The target was the RNA-binding protein Hfq from Acidobacteriota.

Target sequence: MENKAPSQNIQDVYLNTVRREKLPVTVFLISGVKLIGKIKGFDKYSVILEANNQEQLIFKHAISTVTTAKVAPAPPPPPPPIPQTAATERSS

Starting minibinder sequence: SLLYRELTPDDVADLLAAIADGDMEKYGLSRRELIRLARKLIRRLPSMSAAERRAAVAAANRRSGYGMDPESASVPKIHVRSLIARLQ

Co-folded model of the target and the binder:
Amino acid sequence: MENKAPSQNIQDVYLNTVRREKLPVTVFLISGVKLIGKIKGFDKYSVILEANNQEQLIFKHAISTVTTAKVAPAPPPPPPPIPQTAATERSS
Amino acid sequence: SLLYRELTPDDVADLLAAIADGDMEKYGLSRRELIRLARKLIRRLPSMSAAERRAAVAAANRRSGYGMDPESASVPKIHVRSLIARLQ
Repeated sequence: MENKAPSQNIQDVYLNTVRREKLPVTVFLISGVKLIGKIKGFDKYSVILEANNQEQLIFKHAISTVTTAKVAPAPPPPPPPIPQTAATERSS
Repeated sequence: SLLYRELTPDDVADLLAAIADGDMEKYGLSRRELIRLARKLIRRLPSMSAAERRAAVAAANRRSGYGMDPESASVPKIHVRSLIARLQ
């Protein structure tokens, strides 16, 4: 069973949960690029995303948001600009 | 001594966990020695059976708090190659 690291944060707990459960995710990069796939691994600095039978190494500093397939890939509220961007991970 | 002996599955688990945690300095090796060790690890991984790899990855996941898919042969290698790139 996987143990908690001394400084495991909530982001890493989330990543590990979606990895173990093989949940499809959408990864939004700070560049605006959207990637859909499954998380196959991660470490302190990076995440490995599998899509189209390819594994991509994505550095965490380039990631804006990670959402599951059960949450809309971008909560695209058409209403006027939400003052807080509806928080980065508000929907759960 | 990890540089000069065969890496057991337990050594592989420890190394993968340390790589995941970003904690390779604990081995007290120079940058060039760490690169050599990482390359040795890359060569060791395909010599493991799927069962051995799966067990070593599961152990690494327990030791670090990060996670790699135990069923993937490529994911551990990608993590090790990322370390080499950071060291060079």

Every structure and every effect on binding described here was computed, not measured in an experiment.

## Mutant 1: p.Ala20Arg and p.Ser64Ile

In the starting binder, the first parent, Ala20 of helix 1 rested against the target's Asp43 and shared a backbone hydrogen bond with its Lys44. Binder Ser64, in a loop, had no consistent partner. For this double mutant, binding was expected to be far weaker than the parent's.

No bound arrangement could be modelled reliably. Arginine may have been too bulky for so close an approach, but either mutation could have been responsible, and both were dropped.

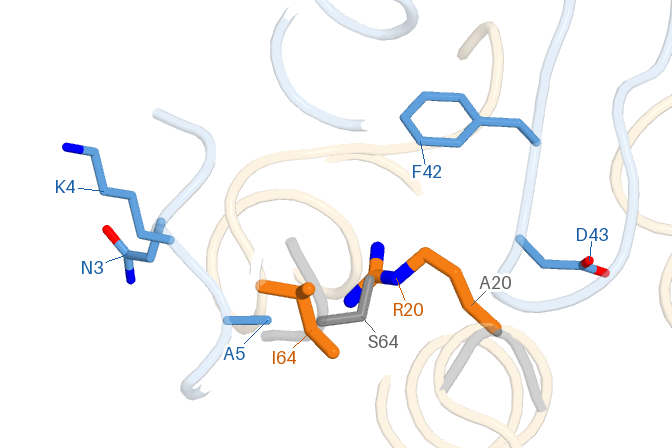
The p.Ala20Arg and p.Ser64Ile mutant is overlaid on the parent's pose, with old side chains gray, new ones orange, and target Asn3, Lys4, Ala5, Phe42 and Asp43 blue. These views use one predicted model apiece and draw its polar contacts as dashes; a bond that most other predictions lack is treated as absent in the text.

## Mutant 2: p.Ala20Arg and p.Ile78Lys

The same arginine was paired with a mutation in helix 5, where Ile78 lay against target Ile48, Glu55 and Leu57. Introducing both gave much looser predicted binding.

Again the binder's placement was uncertain. Lysine would have brought a charge onto a largely hydrophobic patch, a plausible penalty that could not be separated from the arginine's effect. The parent stayed.

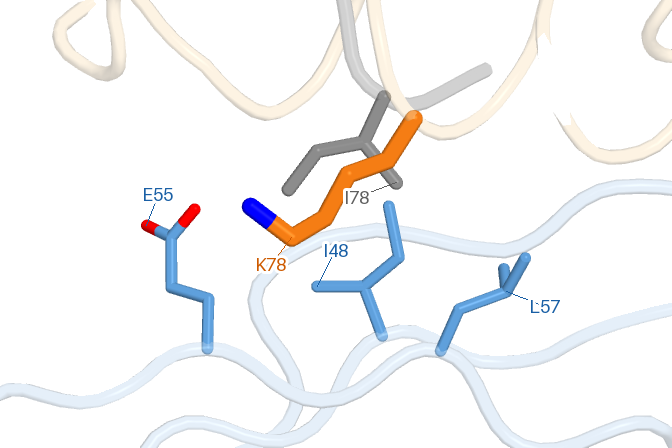
The p.Ile78Lys site is shown with target Ile48, Glu55 and Leu57.

## Mutant 3: p.Asn61Asp

Asn61, in helix 4, only grazed target Arg19. Judged against the parent, aspartate conferred greatly diminished binding in the prediction.

An acid near arginine might have seemed attractive, yet no dependable complex emerged. The original faint contact did not explain so large a loss. Asn61 was retained.

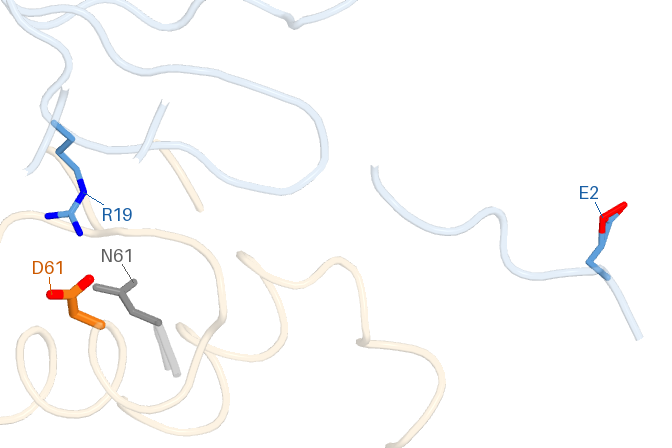
The p.Asn61Asp site is shown with target Glu2 and Arg19.

## Mutant 4: p.Gly65Asn and p.His79Ile

The backbone of loop residue Gly65 hydrogen-bonded to target Gln8. His79, in helix 5, touched target Phe42, Asp43 and Ile48 and hydrogen-bonded to that aspartate. Given both mutations, the mutant was expected to surpass the parent in binding, and it became the new parent.

Asn65 brushed target Ala5 and Phe42, while Ile79 sat against target Asp43 and Ile48. A branched hydrocarbon may have suited this partly hydrophobic surface well enough to outweigh the lost hydrogen bond, although neither mutation was tested alone.

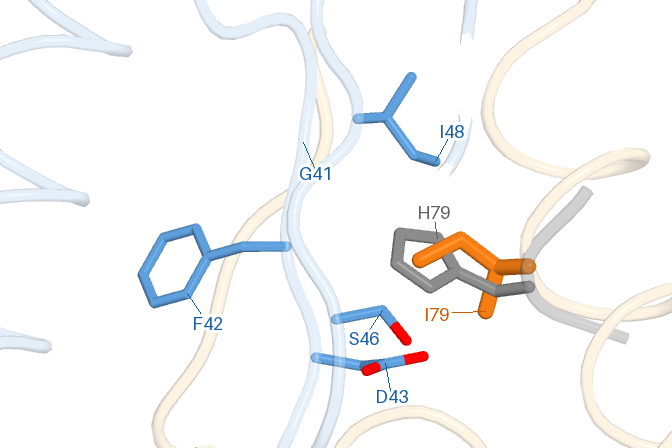
The p.His79Ile site is shown with target Gly41, Phe42, Asp43, Ser46 and Ile48.

## Mutant 5: p.Asp21Asn and p.Ser82Ala

Asp21 in helix 1 just reached target Lys44, and Ser82 in helix 5 skimmed target Asp43 and Leu57. Adding these mutations was predicted to make binding tighter, and both were carried forward.

Asn21 remained marginal, whereas Ala82 settled against target Leu57. Removing a hydroxyl beside a leucine, with a residue that also favors helices, offered a likely explanation, but Asn21 may have contributed.

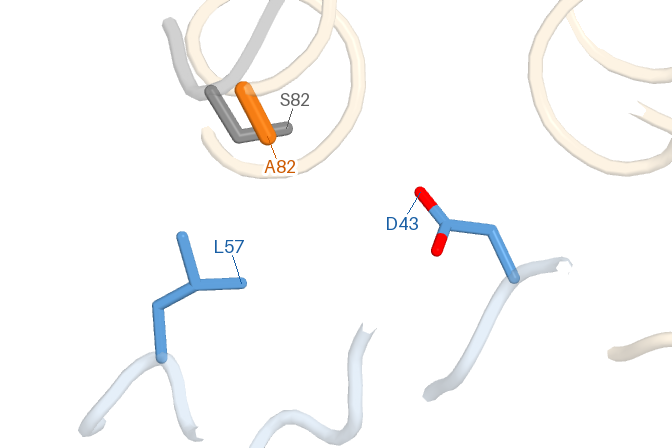
The p.Ser82Ala site is shown with target Asp43 and Leu57.

## Mutant 6: p.Ser74Ala

Ser74, in helix 5, hydrogen-bonded to target Glu55. For the alanine mutant, expected binding was about on par with the parent's.

Ala74 scarcely reached the glutamate, and binder Ala82 lost its packing against target Leu57. The hydrogen bond was probably worth little, as often happens where water can replace a partner. The parent was unchanged.

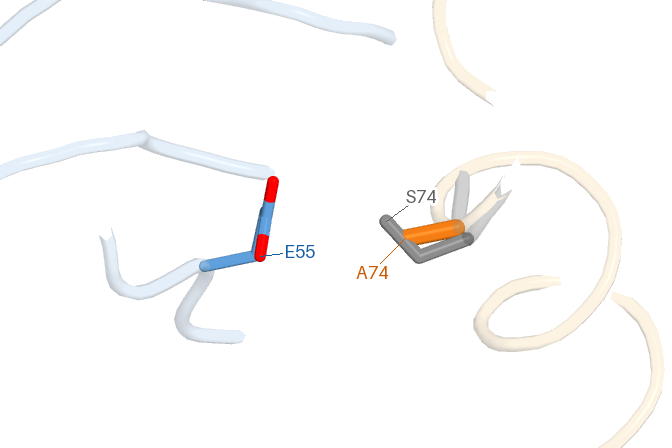
The p.Ser74Ala site is shown with target Glu55.

## Mutant 7: p.Gly22Gln

Gly22, in a loop, made glancing contact with target Lys44 and Tyr45. With glutamine introduced, the model showed looser binding.

Gln22 pressed against both residues, but binder Ala82 and Arg86 lost their packing against target Leu57 and Tyr45, respectively. The added bulk may have bought local contact by displacing helix 5, and the mutation was discarded.

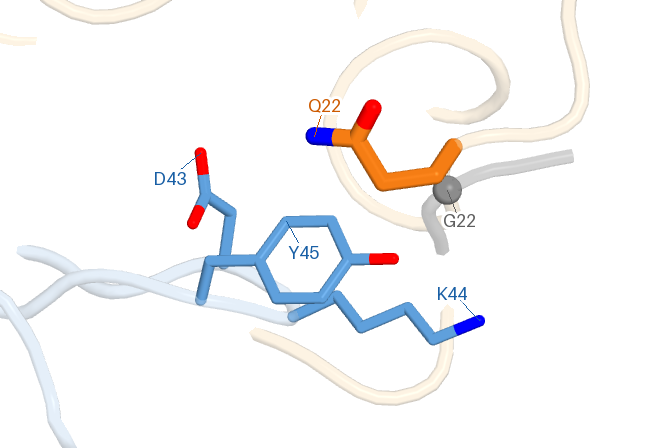
The p.Gly22Gln site is shown with target Asp43, Lys44 and Tyr45.

## Mutant 8: p.Asn61Trp and p.Ser64Glu

Binder Asn61 lightly touched target Arg19, and binder Ser64 had no lasting contact. Relative to the parent, these replacements conferred sharply diminished predicted binding.

The complex could not be modelled with confidence. Since aspartate alone had been costly at position 61, tryptophan was a reasonable suspect, though the glutamate could not be cleared. Neither was kept.

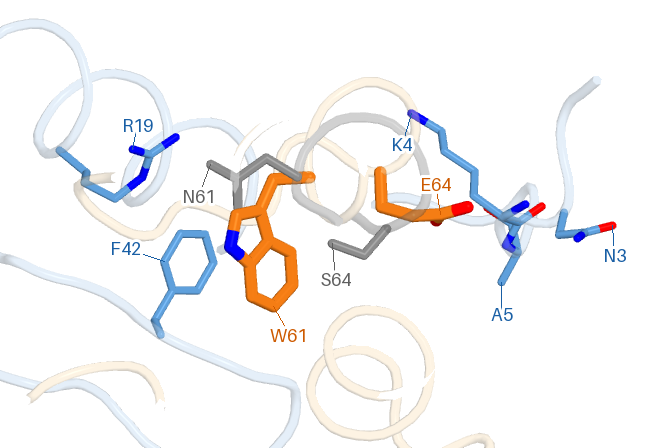
The p.Asn61Trp and p.Ser64Glu mutant is overlaid on the parent's pose beside target Asn3, Lys4, Ala5, Arg19 and Phe42.

## Mutant 9: p.Tyr66Val and p.Arg86Leu

Loop residue Tyr66 nestled among target Asp12, Phe42, Asp43 and Lys44, while Arg86 in helix 5 leaned on target Tyr45. Given these mutations, the mutant was expected to fall far short of the parent in binding.

No convincing bound position remained. Valine probably could not span the surface covered by the aromatic ring, although losing the arginine may also have mattered. The parent stood.

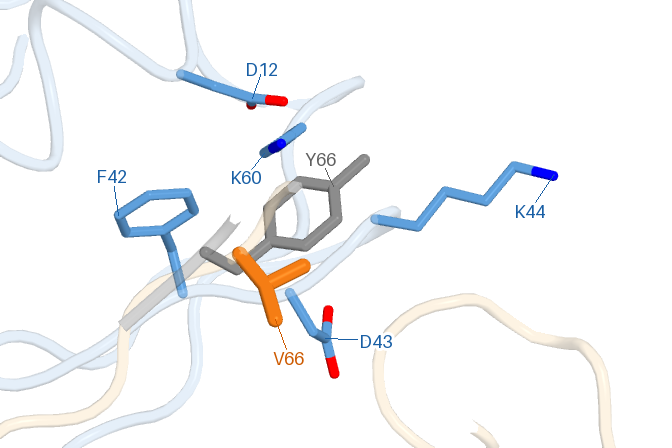
The p.Tyr66Val site is shown with target Asp12, Phe42, Asp43, Lys44 and Lys60.

## Mutant 10: p.Asn61Tyr

Here only Asn61, with its slight contact to target Arg19, was changed. Adding tyrosine was predicted to make binding much weaker, and it was rejected.

Tyr61 both packed against and hydrogen-bonded to target Asn16, while binder Ala82 slipped off target Leu57. Because a similarly sized acid and a large aromatic had each fared poorly alone, asparagine may have supported the binder's own shape where helix 4 led into the contact loop.

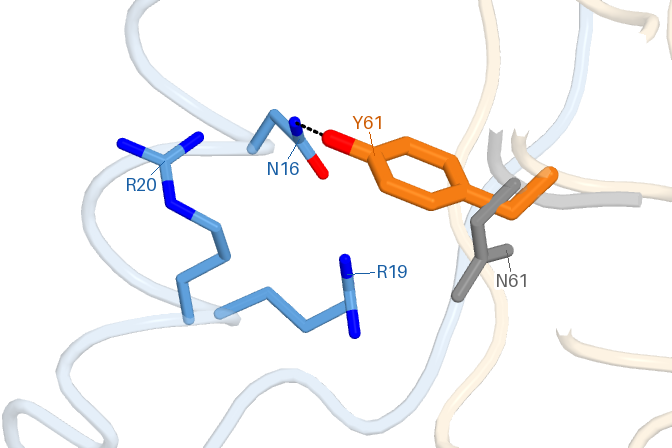
The p.Asn61Tyr site is shown with target Asn16, Arg19 and Arg20.

## Mutant 11: p.Leu83Phe

Leu83, in helix 5, had no persistent contact with Hfq. Judged against the parent, phenylalanine conferred improved computed binding, and this mutant took over as parent.

Phe83 did not steadily touch the target either, but binder Ile79 now also packed against target Phe42. The ring, a helical turn from Ile79, may have acted indirectly by adjusting how the helix sat.

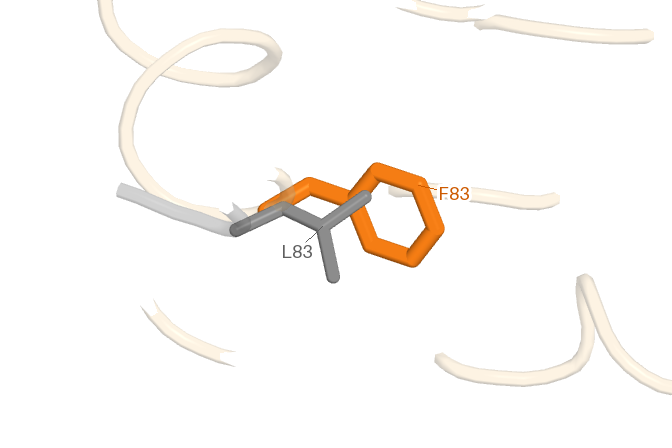
The p.Leu83Phe site is shown, with no target residue near enough to draw.

## Mutant 12: p.Ile78Val and p.Ile79Asn

In helix 5, Ile78 covered target Ile48, Glu55 and Leu57, and Ile79 covered target Phe42, Asp43 and Ile48. With both changed, the mutant was expected to trail the parent in binding by a wide margin.

Val78 kept only target Ile48, and Asn79 merely grazed the former partners at its position. Shortening one side chain and making the other polar probably eroded the hydrophobic center of the interface, in unknown shares. Both isoleucines stayed.

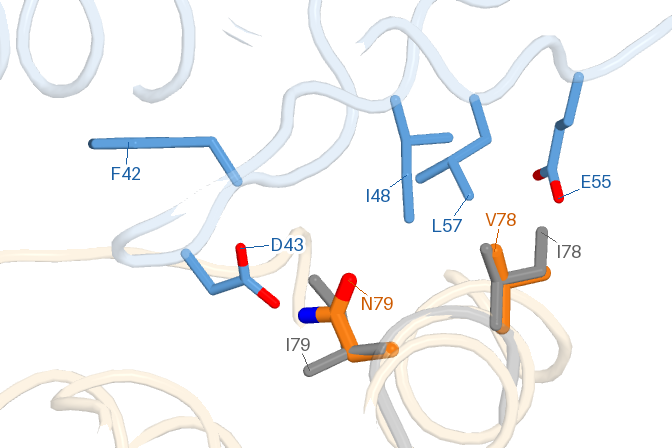
The p.Ile78Val and p.Ile79Asn sites are shown with target Phe42, Asp43, Ile48, Glu55 and Leu57.

## Mutant 13: p.Glu6Pro

Glu6 lay in a loop without a regular target partner. Adding proline was predicted to leave binding essentially no different.

Pro6 was equally uninvolved, and the loop apparently tolerated its restricted backbone. The mutation was not adopted.

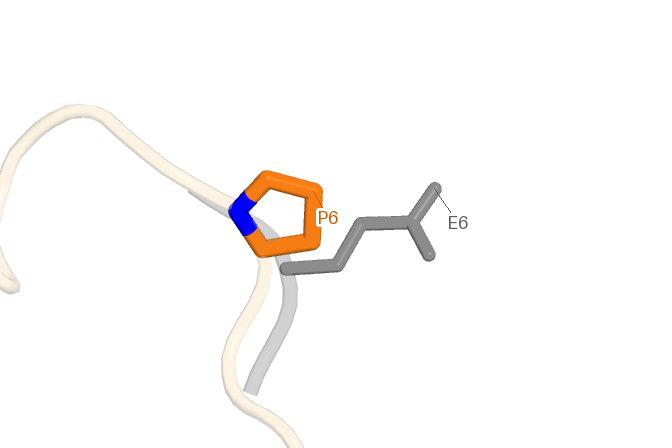
The p.Glu6Pro site is shown, with no target residue within drawing range.

## Mutant 14: p.Ala20Lys and p.Val75Ser

Binder Ala20 touched target Asp43 and bonded to the backbone of target Lys44. Val75, in helix 5, rested on target Lys40 and Ile48. For this mutant, binding was expected to be far weaker than the parent's, so it was set aside.

Lys20 preserved alanine's contacts, while Ser75 traded packing for hydrogen bonds to target Glu55. The backbones of binder Asn65 and Gly67 gained bonds to target Asn16, and binder Met68 met target Gly41, but binder Ile79 left target Phe42. The new polar contacts seemingly could not repay the lost hydrophobic packing, though the lysine may have carried its own cost.

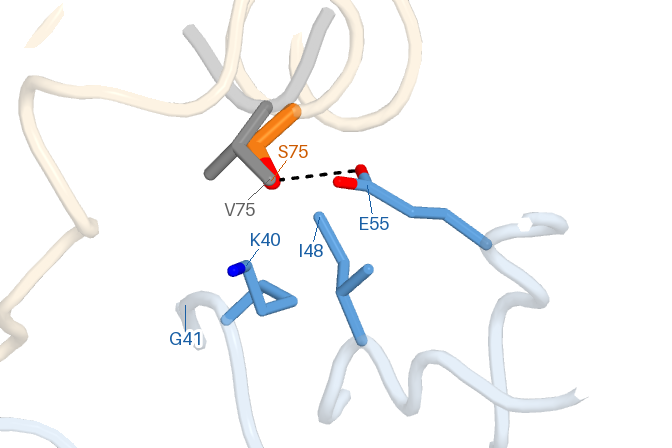
The p.Val75Ser site is shown with target Lys40, Gly41, Ile48 and Glu55.

## Mutant 15: p.Asn65Gly and p.Met68Phe

In the parent's loop, Asn65 by now lay against target Gln8, and the Met68 backbone hydrogen-bonded to target Arg19. Introducing the pair produced much looser modelled binding, and neither was retained.

Gly65 hardly reached target Gln8, and Phe68 exchanged the backbone bond for packing against target Phe42 and Asp43. Binder Ile79 lost that phenylalanine, and binder Arg86 lost the salt bridge it had formed with that aspartate in the parent. The new ring may have competed with helix 5 for one surface, or glycine may have loosened the loop.

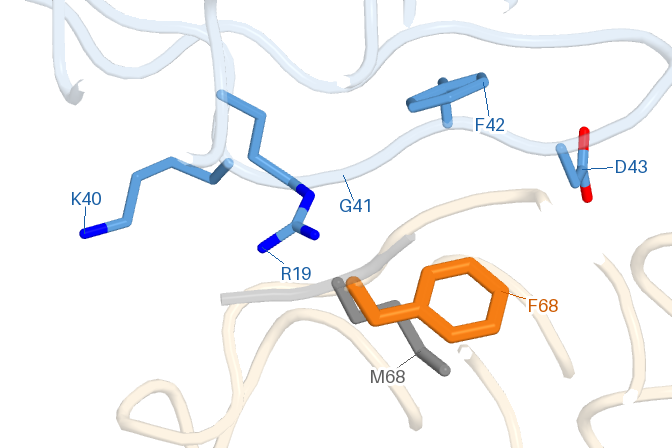
The p.Met68Phe site is shown with target Arg19, Lys40, Gly41, Phe42 and Asp43.

## Mutant 16: p.Met68Asp and p.Ser74His

Binder Met68 bonded through its backbone to target Arg19, and binder Ser74 hydrogen-bonded to target Glu55. Compared with the parent, these mutations conferred greatly reduced predicted binding and were dropped.

Asp68 kept the backbone bond, while His74 only brushed the glutamate. Binder Ile79 again lost target Phe42, and binder Arg86 its salt bridge. Since the serine's hydrogen bond had seemed dispensable, the loss of methionine or the bulk of histidine was a likelier cause.

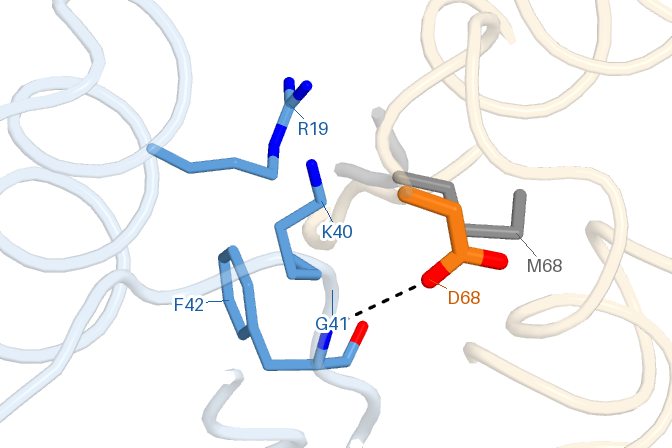
The p.Met68Asp site is shown with target Arg19, Lys40, Gly41 and Phe42.

## Mutant 17: p.Pro46Asp

Pro46, in helix 3, made no sustained contact with the target. Given aspartate there, the mutant was expected to roughly equal the parent in binding.

Asp46 also stayed clear of the interface, which probably explained the indifference. The parent was kept.

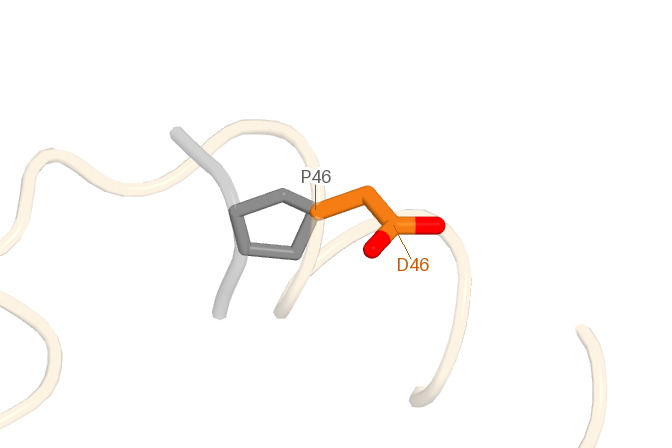
The p.Pro46Asp site is shown, with no target residue close enough to appear.

## The resulting design

Mutant 11 was the best overall, carrying p.Asp21Asn, p.Gly65Asn, p.His79Ile, p.Ser82Ala and p.Leu83Phe. Its interface was modelled with confidence, and its predicted binding was far better than the starting design's.

Final sequence: SLLYRELTPDDVADLLAAIANGDMEKYGLSRRELIRLARKLIRRLPSMSAAERRAAVAAANRRSNYGMDPESASVPKIIVRAFIARLQ

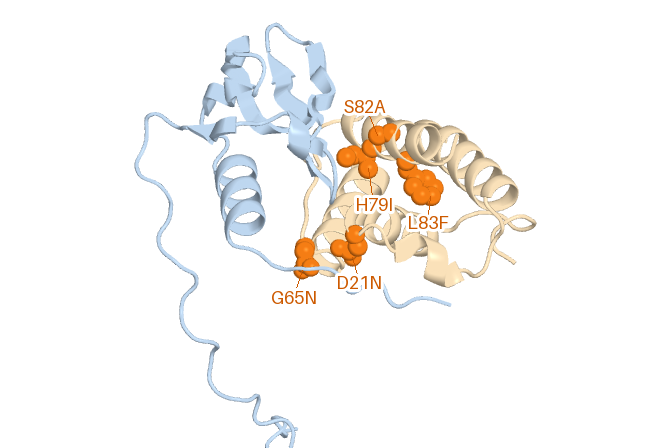
The whole final complex is shown with the target pale blue, the binder pale orange, and side chains that differ from the start as orange spheres.

## What Hfq wanted from a binder

The predictions favored a hydrophobic face on helix 5, set against the target strands bearing Phe42, Ile48 and Leu57. That meant branched nonpolar side chains at binder positions 75, 78 and 79 and a small alanine at 82, with Phe83 apparently helping indirectly. At the edge, binder Arg86 engaged target Asp43 and Tyr45.

The favored design also held its loop against the target. Binder Tyr66 supplied a broad aromatic contact, binder Gly67 and Asp69 paired with the backbones of target Phe42 and Lys40, and the aspartate formed a salt bridge with that lysine. Positions 67 and 69 were never varied, so their importance rested on the model alone. Nearby, the predictions favored keeping the binder's Asn61, Asn65 and Met68, along with small residues at 20 and 22, although of these only positions 61 and 22 were tested singly.

The predictions disfavored designs with polar or charged residues on the hydrophobic face, or with added bulk that gained local contact while helix 5 lost its own. Extra hydrogen bonds were no guarantee of tighter predicted binding, and preserving the packing of helix and loop together was the better guide.